Side-chain substitutions in a minibinder against molybdopterin adenylyltransferase

The binder covered a surface of bacterial molybdopterin adenylyltransferase made up of a β-strand and an adjoining helical stretch, largely hydrophobic but ending in a cluster of charged residues.

Target sequence: MADAGEYDIIFTSGGTGLSPRDVTPEATLAAIERPVPGIPEAMRTASLEITPRAMLSRAVAGLRGKTLIINLPGSPKAALENVQVFLPTLEHAVETLRGDAHECADNT

Starting 74-residue binder: MEDEIKIYRKMKIEIIFLPDDDFGEVEKFVEILEELFQKEDDYIKVDVEIEIYKDEDGDKIFVVTLTFSLPYRR

Backbone model:
């Protein structure tokens, strides 16, 4: 996660489990300025409908500058399922990240 | 400022794979993701770039960049 200014969204794949080597959430927390817990909550809720093992995910999401960082599970299938949860919100999130307050008029 | 009517809104998504992953797993994930976007949404275009870096420990890091061109928001 080297250059947050170049990307609107950064997904990380893997490292969100319980293994001692699963440190992606901690690395993400160190890189972000503001957590966005609704994203991993929505993703985990959707994943729980498929498997109870989703409760073991330590995935986080947050903002660094104008970039949104989102942790995904390492399984390709699970990662795609989580991305699908976020997709309906993707365009609005990117508009908001770019600091376009006029595009978020409903927010005020 | 800029007019939203004709502006392409480009979205760049970076996917970072942990060291020790095989390139085949990265490539498979990217293929599935491309199919998902092409199949489910009206995104205009998805360009995919894959870059391989080494960290100071010599472990390979795969960075996949997806660039989307989004339509004007109604």
């Amino acid at each position: 996660m080297a250059d947050a200014g170049e990307y609107d969204i950064i997904f990380t794949s893997g490292g969100t489990g319980l293994s001692p080597r699963d440190v992606t959430p901690e690395a993400t927390l160190a890189a972000i300025e503001r957590p966005v817990p609704g994203i991993p909550e929505a993703m985990r809720t959707a994943s729980l409908e498929i498997t109870p093992r989703a409760m073991l995910s330590r995935a986080v999401a947050g903002l660094r500058g104008k970039t949104l960082i989102i942790n995904l599970p390492g399984s390709p299938k699970a990662a795609l399922e989580n991305v699908q949860v976020f997709l309906p919100t993707l365009e609005h999130a990117v508009e908001t990240l770019r600091g376009d307050a006029h595009e978020c008029a409903d927010n005020t | 400022m800029e007019d939203e009517i004709k502006i392409y809104r480009k979205m760049k998504i970076e996917i970072i794979f942990l060291p020790d992953d095989d390139f085949g797993e990265v490539e498979k994930f990217v293929e599935i993701l491309e199919e998902l976007f092409q199949k489910e949404d009206d995104y205009i275009k998805v360009d995919v770039e894959i870059e391989i870096y080494k960290d100071e420990d010599g472990d390979k890091i795969f960075v996949v960049t997806l660039t989307f061109s989004l339509p004007y928001r109604r």

All structures and outcomes were predicted computationally, and none has been tested experimentally.

Initially, the binder's first strand paired with the target backbone from Asp8 to Ser13, while its first helix lay along target residues Pro76 to Leu90. Each design was built on and compared with the baseline, the best binder up to that point.

The first design, Ile16→Phe + Leu36→Gln + Phe37→Tyr + Arg73→Met, had predicted binding on par with the baseline. Phe16 kept the strand hydrogen bonds and reached target Ile10. In the helix, position 36 lost target Gln84 and position 37 lost target Leu87, so gains and losses may have cancelled.

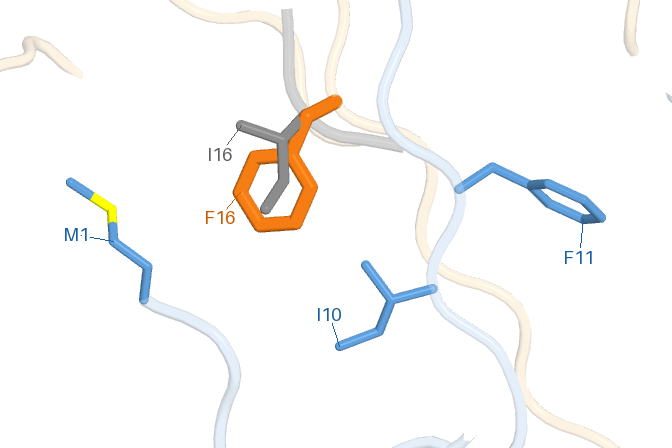
Ile16→Phe is shown with the old side chain gray, the new one orange, and target Ile10 and Phe11 blue. These views use one predicted model apiece and draw its polar contacts as dashes; only those that persist from model to model count as bonds in the text.

The Glu4→Asp + Lys12→Gln + Phe29→Trp + Arg73→Gln design was expected to bind about as strongly as the baseline. Gln12 reproduced the lysine's contacts, most of which involved the backbone. The larger Trp29 stayed against target Pro76 and Ala79 but exchanged Leu80 for Leu72.

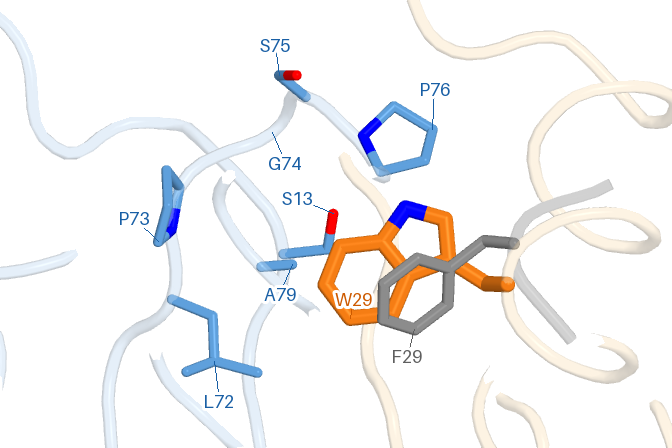
Phe29→Trp is shown with target Leu72, Pro76 and Ala79.

Against the baseline, Leu33→Arg + Tyr43→Phe ranked lower for predicted binding. No reliable pose emerged. Leu33 had rested against target Leu80 and Val83, whereas Tyr43 had no stable contact, making a charge in this hydrophobic patch the likelier cause.

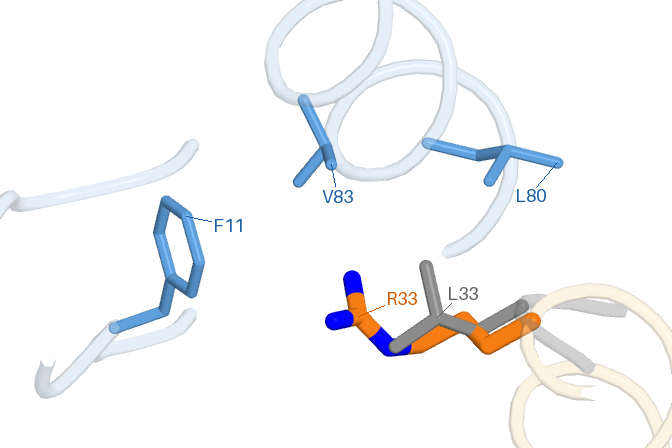
Leu33→Arg is shown with target Phe11, Leu80 and Val83.

Under Arg9→Leu + Glu40→Asn, predicted affinity hardly moved. Position 9 gave up its salt bridge to target Glu91 and instead lay against target Val94, Glu95 and Arg98, apparently a fair exchange. Asn40 only grazed target Leu87.

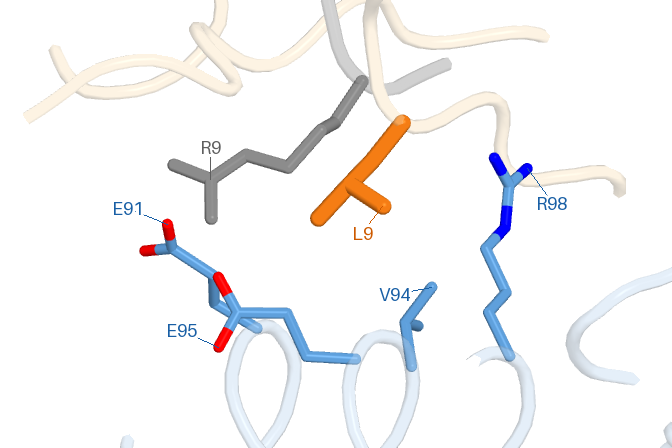
Arg9→Leu is shown with target Glu91, Val94, Glu95 and Arg98.

Adopting Leu18→Asn + Phe37→Thr brought a predicted loss of binding. The binder could not be placed with confidence. Leu18 had touched target Gly14, and Phe37 had covered target Leu87 and Leu90; the polar replacements probably supplied too little hydrophobic surface.

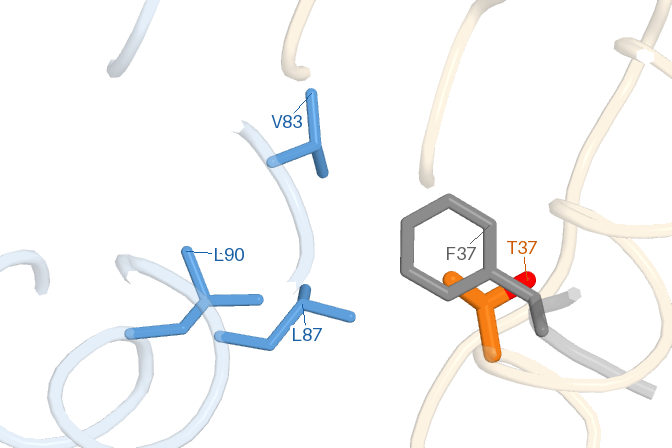
Phe37→Thr is shown with target Val83, Leu87 and Leu90.

For Lys12→Ile + Ile16→Val, modelled binding was level with the baseline. Ile12 still met target Tyr7 and Asp8, although backbone pairing with target Ile9 lapsed. Val16 remained paired with target Phe11 and Ser13, consistent with β-branched residues suiting a strand.

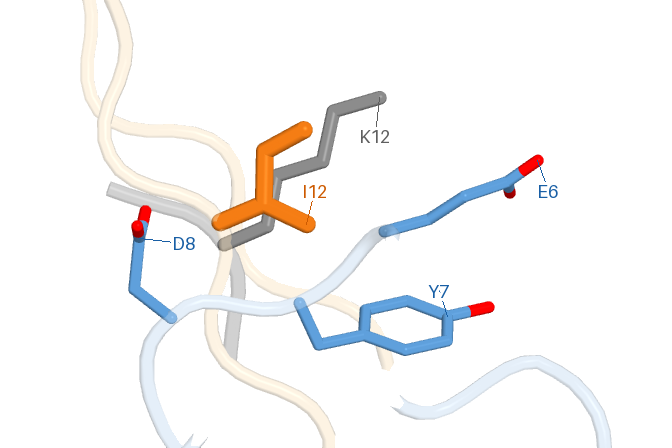
Lys12→Ile is shown with target Glu6, Tyr7 and Asp8.

The Ile15→Tyr + Phe29→Met + Ile32→Val + Leu36→Phe design was predicted to bind about as well as the baseline. The pose shifted: Tyr15 moved from target Phe11 to Ser13, Met29 left target Pro76 and Ala79 for Val83, and Val32 took over target Gln84 from position 36. New backbone pairing between binder Lys10 and target Asp8 may have offset the losses.

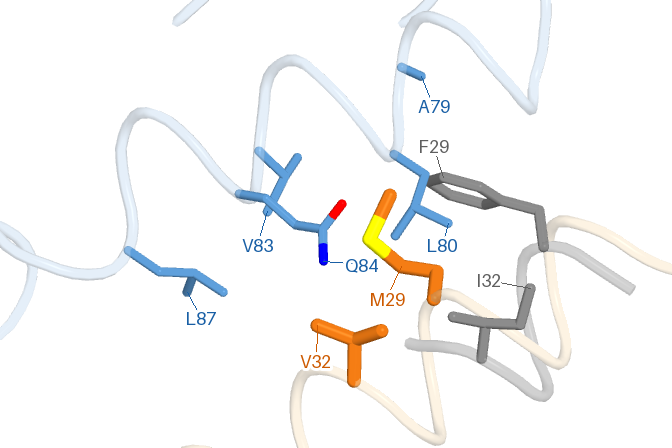
Phe29→Met + Ile32→Val are shown with target Leu80, Val83 and Gln84, the old binder overlaid on the new pose.

Benchmarked against the baseline, Arg9→Gln + Glu14→Asp ranked about equally for computed binding. It removed the charge that had paired with target Glu91 and shortened a side chain lying against target Tyr7 and Ile10. The pose was uncertain, so contacts could not explain the result.

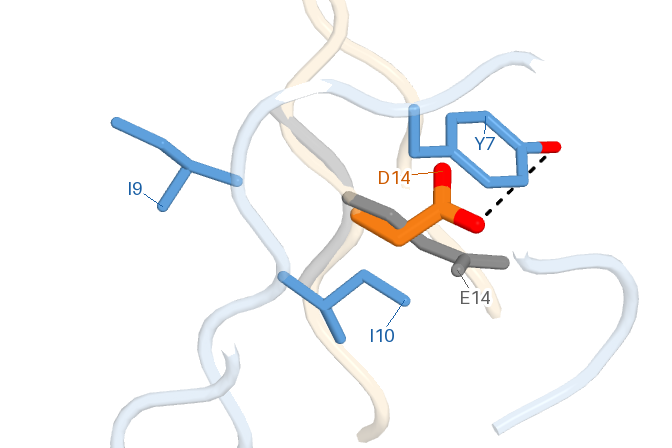
Glu14→Asp is shown with target Tyr7, Ile9 and Ile10.

With Glu4→Gly + Asp41→Tyr, predicted affinity rose. Asp41, in the binder's helix, had made no lasting contact. Tyr41 lay against target Leu87, Leu90 and Glu91 and hydrogen-bonded to the target backbone at Leu87 and Glu91, while binder Glu40 gained target Pro88. Position 4 stayed off the interface, so the tyrosine, combining a hydrophobic ring with a hydroxyl, was the probable source. Both substitutions entered the baseline.

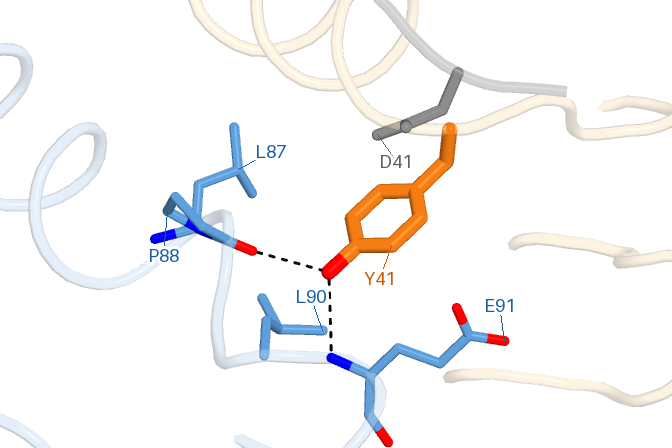
Asp41→Tyr is shown with target Leu87, Leu90 and Glu91, the old binder overlaid on the new pose.

Taking on Ile16→Val + Leu18→Met + Phe29→Met + Glu40→Ala reduced modelled binding. The four positions lost side-chain packing with target Ile10, Ser13, Leu80 and Pro88, respectively, although their backbone hydrogen bonds survived. Val16 and Met29 had each appeared in neutral designs, suggesting that small losses accumulated or that the other two mattered more.

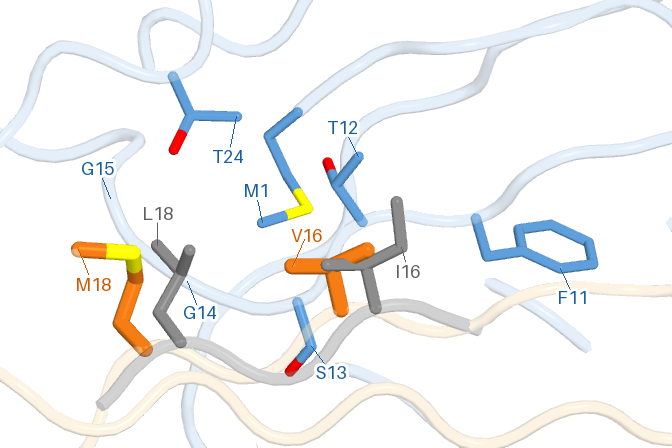
Ile16→Val + Leu18→Met are shown with target Phe11, Ser13 and Gly14.

Predicted binding of Met11→Thr + Glu14→Ile was weaker than that of the baseline. Met11 had reached the hydrophobic target residues Leu90 and Val94, whereas the short, polar threonine touched only target Asp8. Ile14 gained target Ile10 but lost a hydrogen bond to target Tyr7, and binder Arg9 lost its salt bridge to target Glu91.

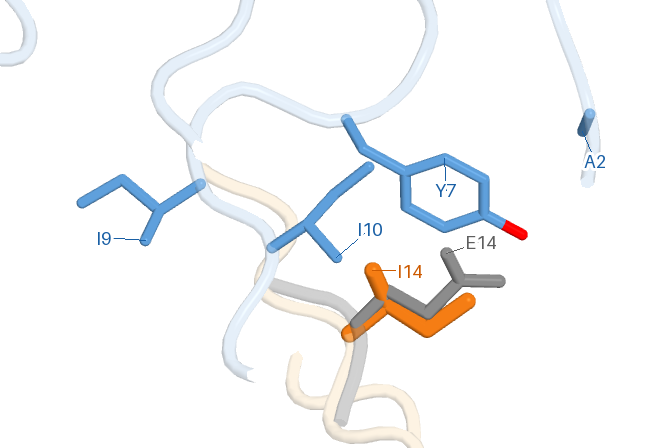
Glu14→Ile is shown with target Tyr7, Ile9 and Ile10.

The Met11→Ile + Glu14→Lys design was expected to bind more strongly and became the baseline. Ile11 held target Leu90 and Val94 and added Glu91, and binder Lys12 formed a salt bridge with target Glu6. Lys14 made the same contacts as Ile14 had, so the advantage plausibly came from hydrophobic packing at position 11, positive charge near an acidic target segment, or both.

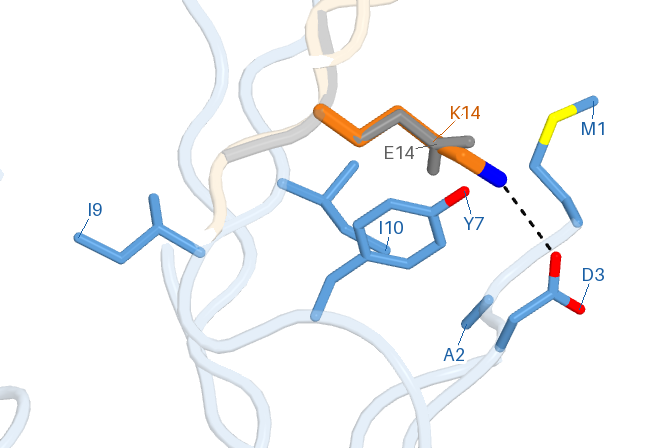
Glu14→Lys is shown with target Asp3, Tyr7 and Ile10.

Compared with this baseline, Phe29→Trp + Leu33→Arg ranked lower for predicted binding. Trp29 left target Pro76 and Ala79 for Val83, and Arg33 lost the leucine's light contact with target Leu80 and Val83. Tryptophan had been tolerated earlier, whereas both Arg33 designs fared worse, again suggesting an ill-suited charge.

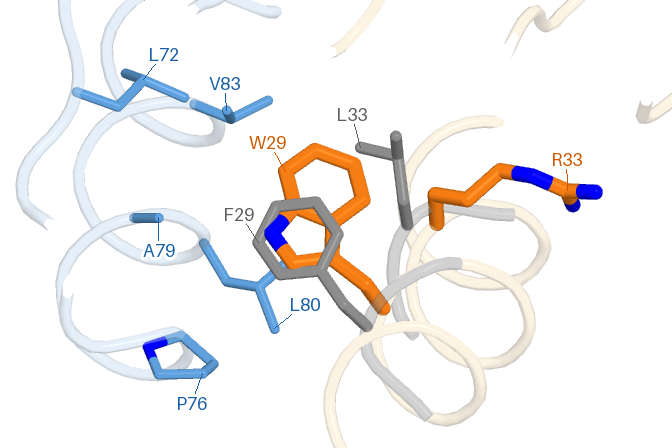
Phe29→Trp + Leu33→Arg are shown with target Pro76, Ala79, Leu80 and Val83.

Under Arg9→Lys + Ile13→Thr + Leu18→Thr + Thr65→Ile, computed affinity fell. Lys9 preserved salt bridges to target Glu91 and Glu95, and Ile65 still touched target Tyr7. Thr18 lost backbone pairing with target Ser13, and Thr13 set a polar group beside target Ile9 and Phe11; either could have contributed.

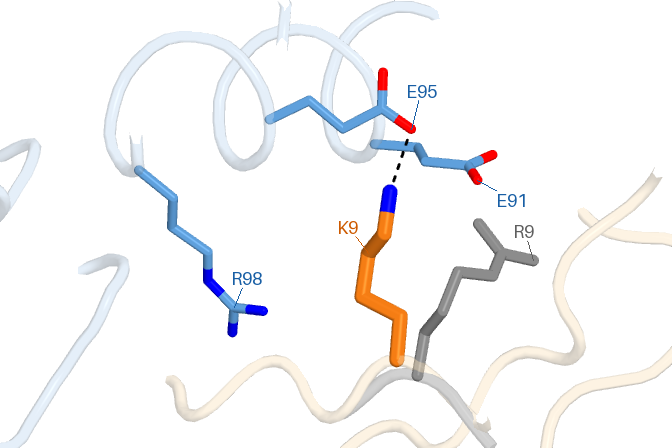
Arg9→Lys is shown with target Glu91, Glu95 and Arg98.

Introducing Glu40→Met + Tyr41→Asp resulted in a predicted loss of binding. Restoring aspartate erased the packing and hydrogen bonds with target Leu87, Leu90 and Glu91. This supported the importance of Tyr41, although Met40 also lost target Pro88.

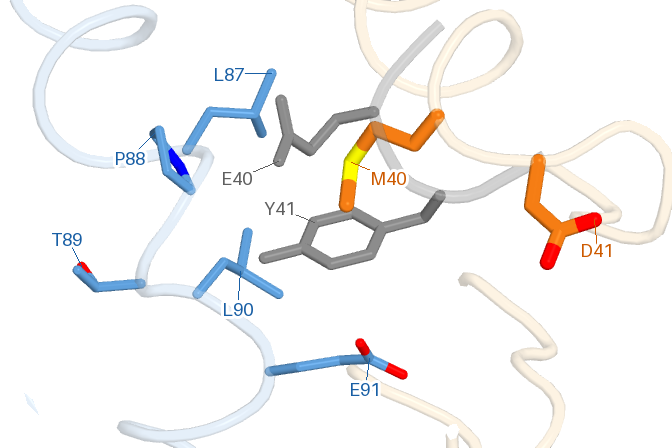
Glu40→Met + Tyr41→Asp are shown with target Leu87, Pro88, Leu90 and Glu91.

For Lys12→Arg + Leu18→Pro, modelled binding was stronger than the baseline's, and both were carried forward. Arg12 kept the strand pairing and hydrogen-bonded to the backbone of target Glu6 in place of the salt bridge. Pro18 rested against target Ser13 without the former backbone hydrogen bond, and binder Ile16 gained target Thr12. Proline may have stiffened the loop after the strand, but the contacts offered no clear explanation.

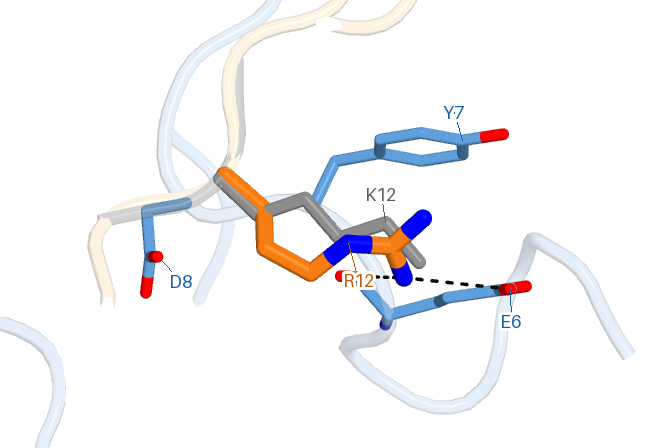
Lys12→Arg is shown with target Glu6, Tyr7 and Asp8.

The Tyr8→Lys + Leu36→Met + Asp57→Arg + Ile61→Tyr design was predicted to bind more strongly and was retained. Lys8 formed a salt bridge with target Glu91 from a previously idle position, and binder Arg9 added one with target Asp100. Where Leu36 had touched only target Gln84, the flexible methionine also reached Val83 and Leu87. These gains probably outweighed placing Arg57 near the like charge of target Arg21; Tyr61 made no stable contact.

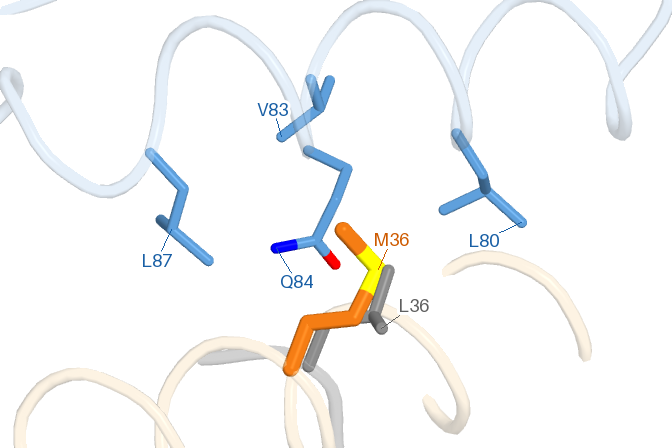
Leu36→Met is shown with target Val83, Gln84 and Leu87.

This last design was the best overall, ranking far above the start for predicted binding, with a confidently modelled interface. It carried Glu4→Gly + Tyr8→Lys + Met11→Ile + Lys12→Arg + Glu14→Lys + Leu18→Pro + Leu36→Met + Asp41→Tyr + Asp57→Arg + Ile61→Tyr.

Final sequence: MEDGIKIKRKIRIKIIFPPDDDFGEVEKFVEILEEMFQKEYDYIKVDVEIEIYKDERGDKYFVVTLTFSLPYRR

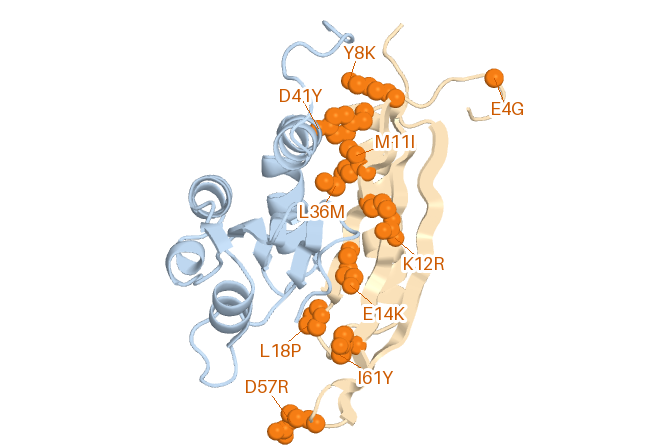
The final complex is shown with the target pale blue, the binder pale orange and the substituted side chains as orange spheres.

Overall, the predictions favored a binder strand paired through positions 12, 14 and 16 with target Asp8 to Ser13. Its hydrophobic side chains were isoleucines, at position 11 against target Leu90 and Val94 and at 13 and 15 against target Phe11. On the binder's helix they favored nonpolar residues at 29, 32, 33, 36 and 37, with tyrosine at 41 to pack and hydrogen-bond around target Leu87 to Glu91. Basic residues at binder positions 8, 9, 12 and 14 suited the acidic target, and proline suited position 18, although no substitution was tested alone. The predictions argued against arginine at 33, small polar residues at 11, 13, 18 and 37, and giving up the tyrosine at 41.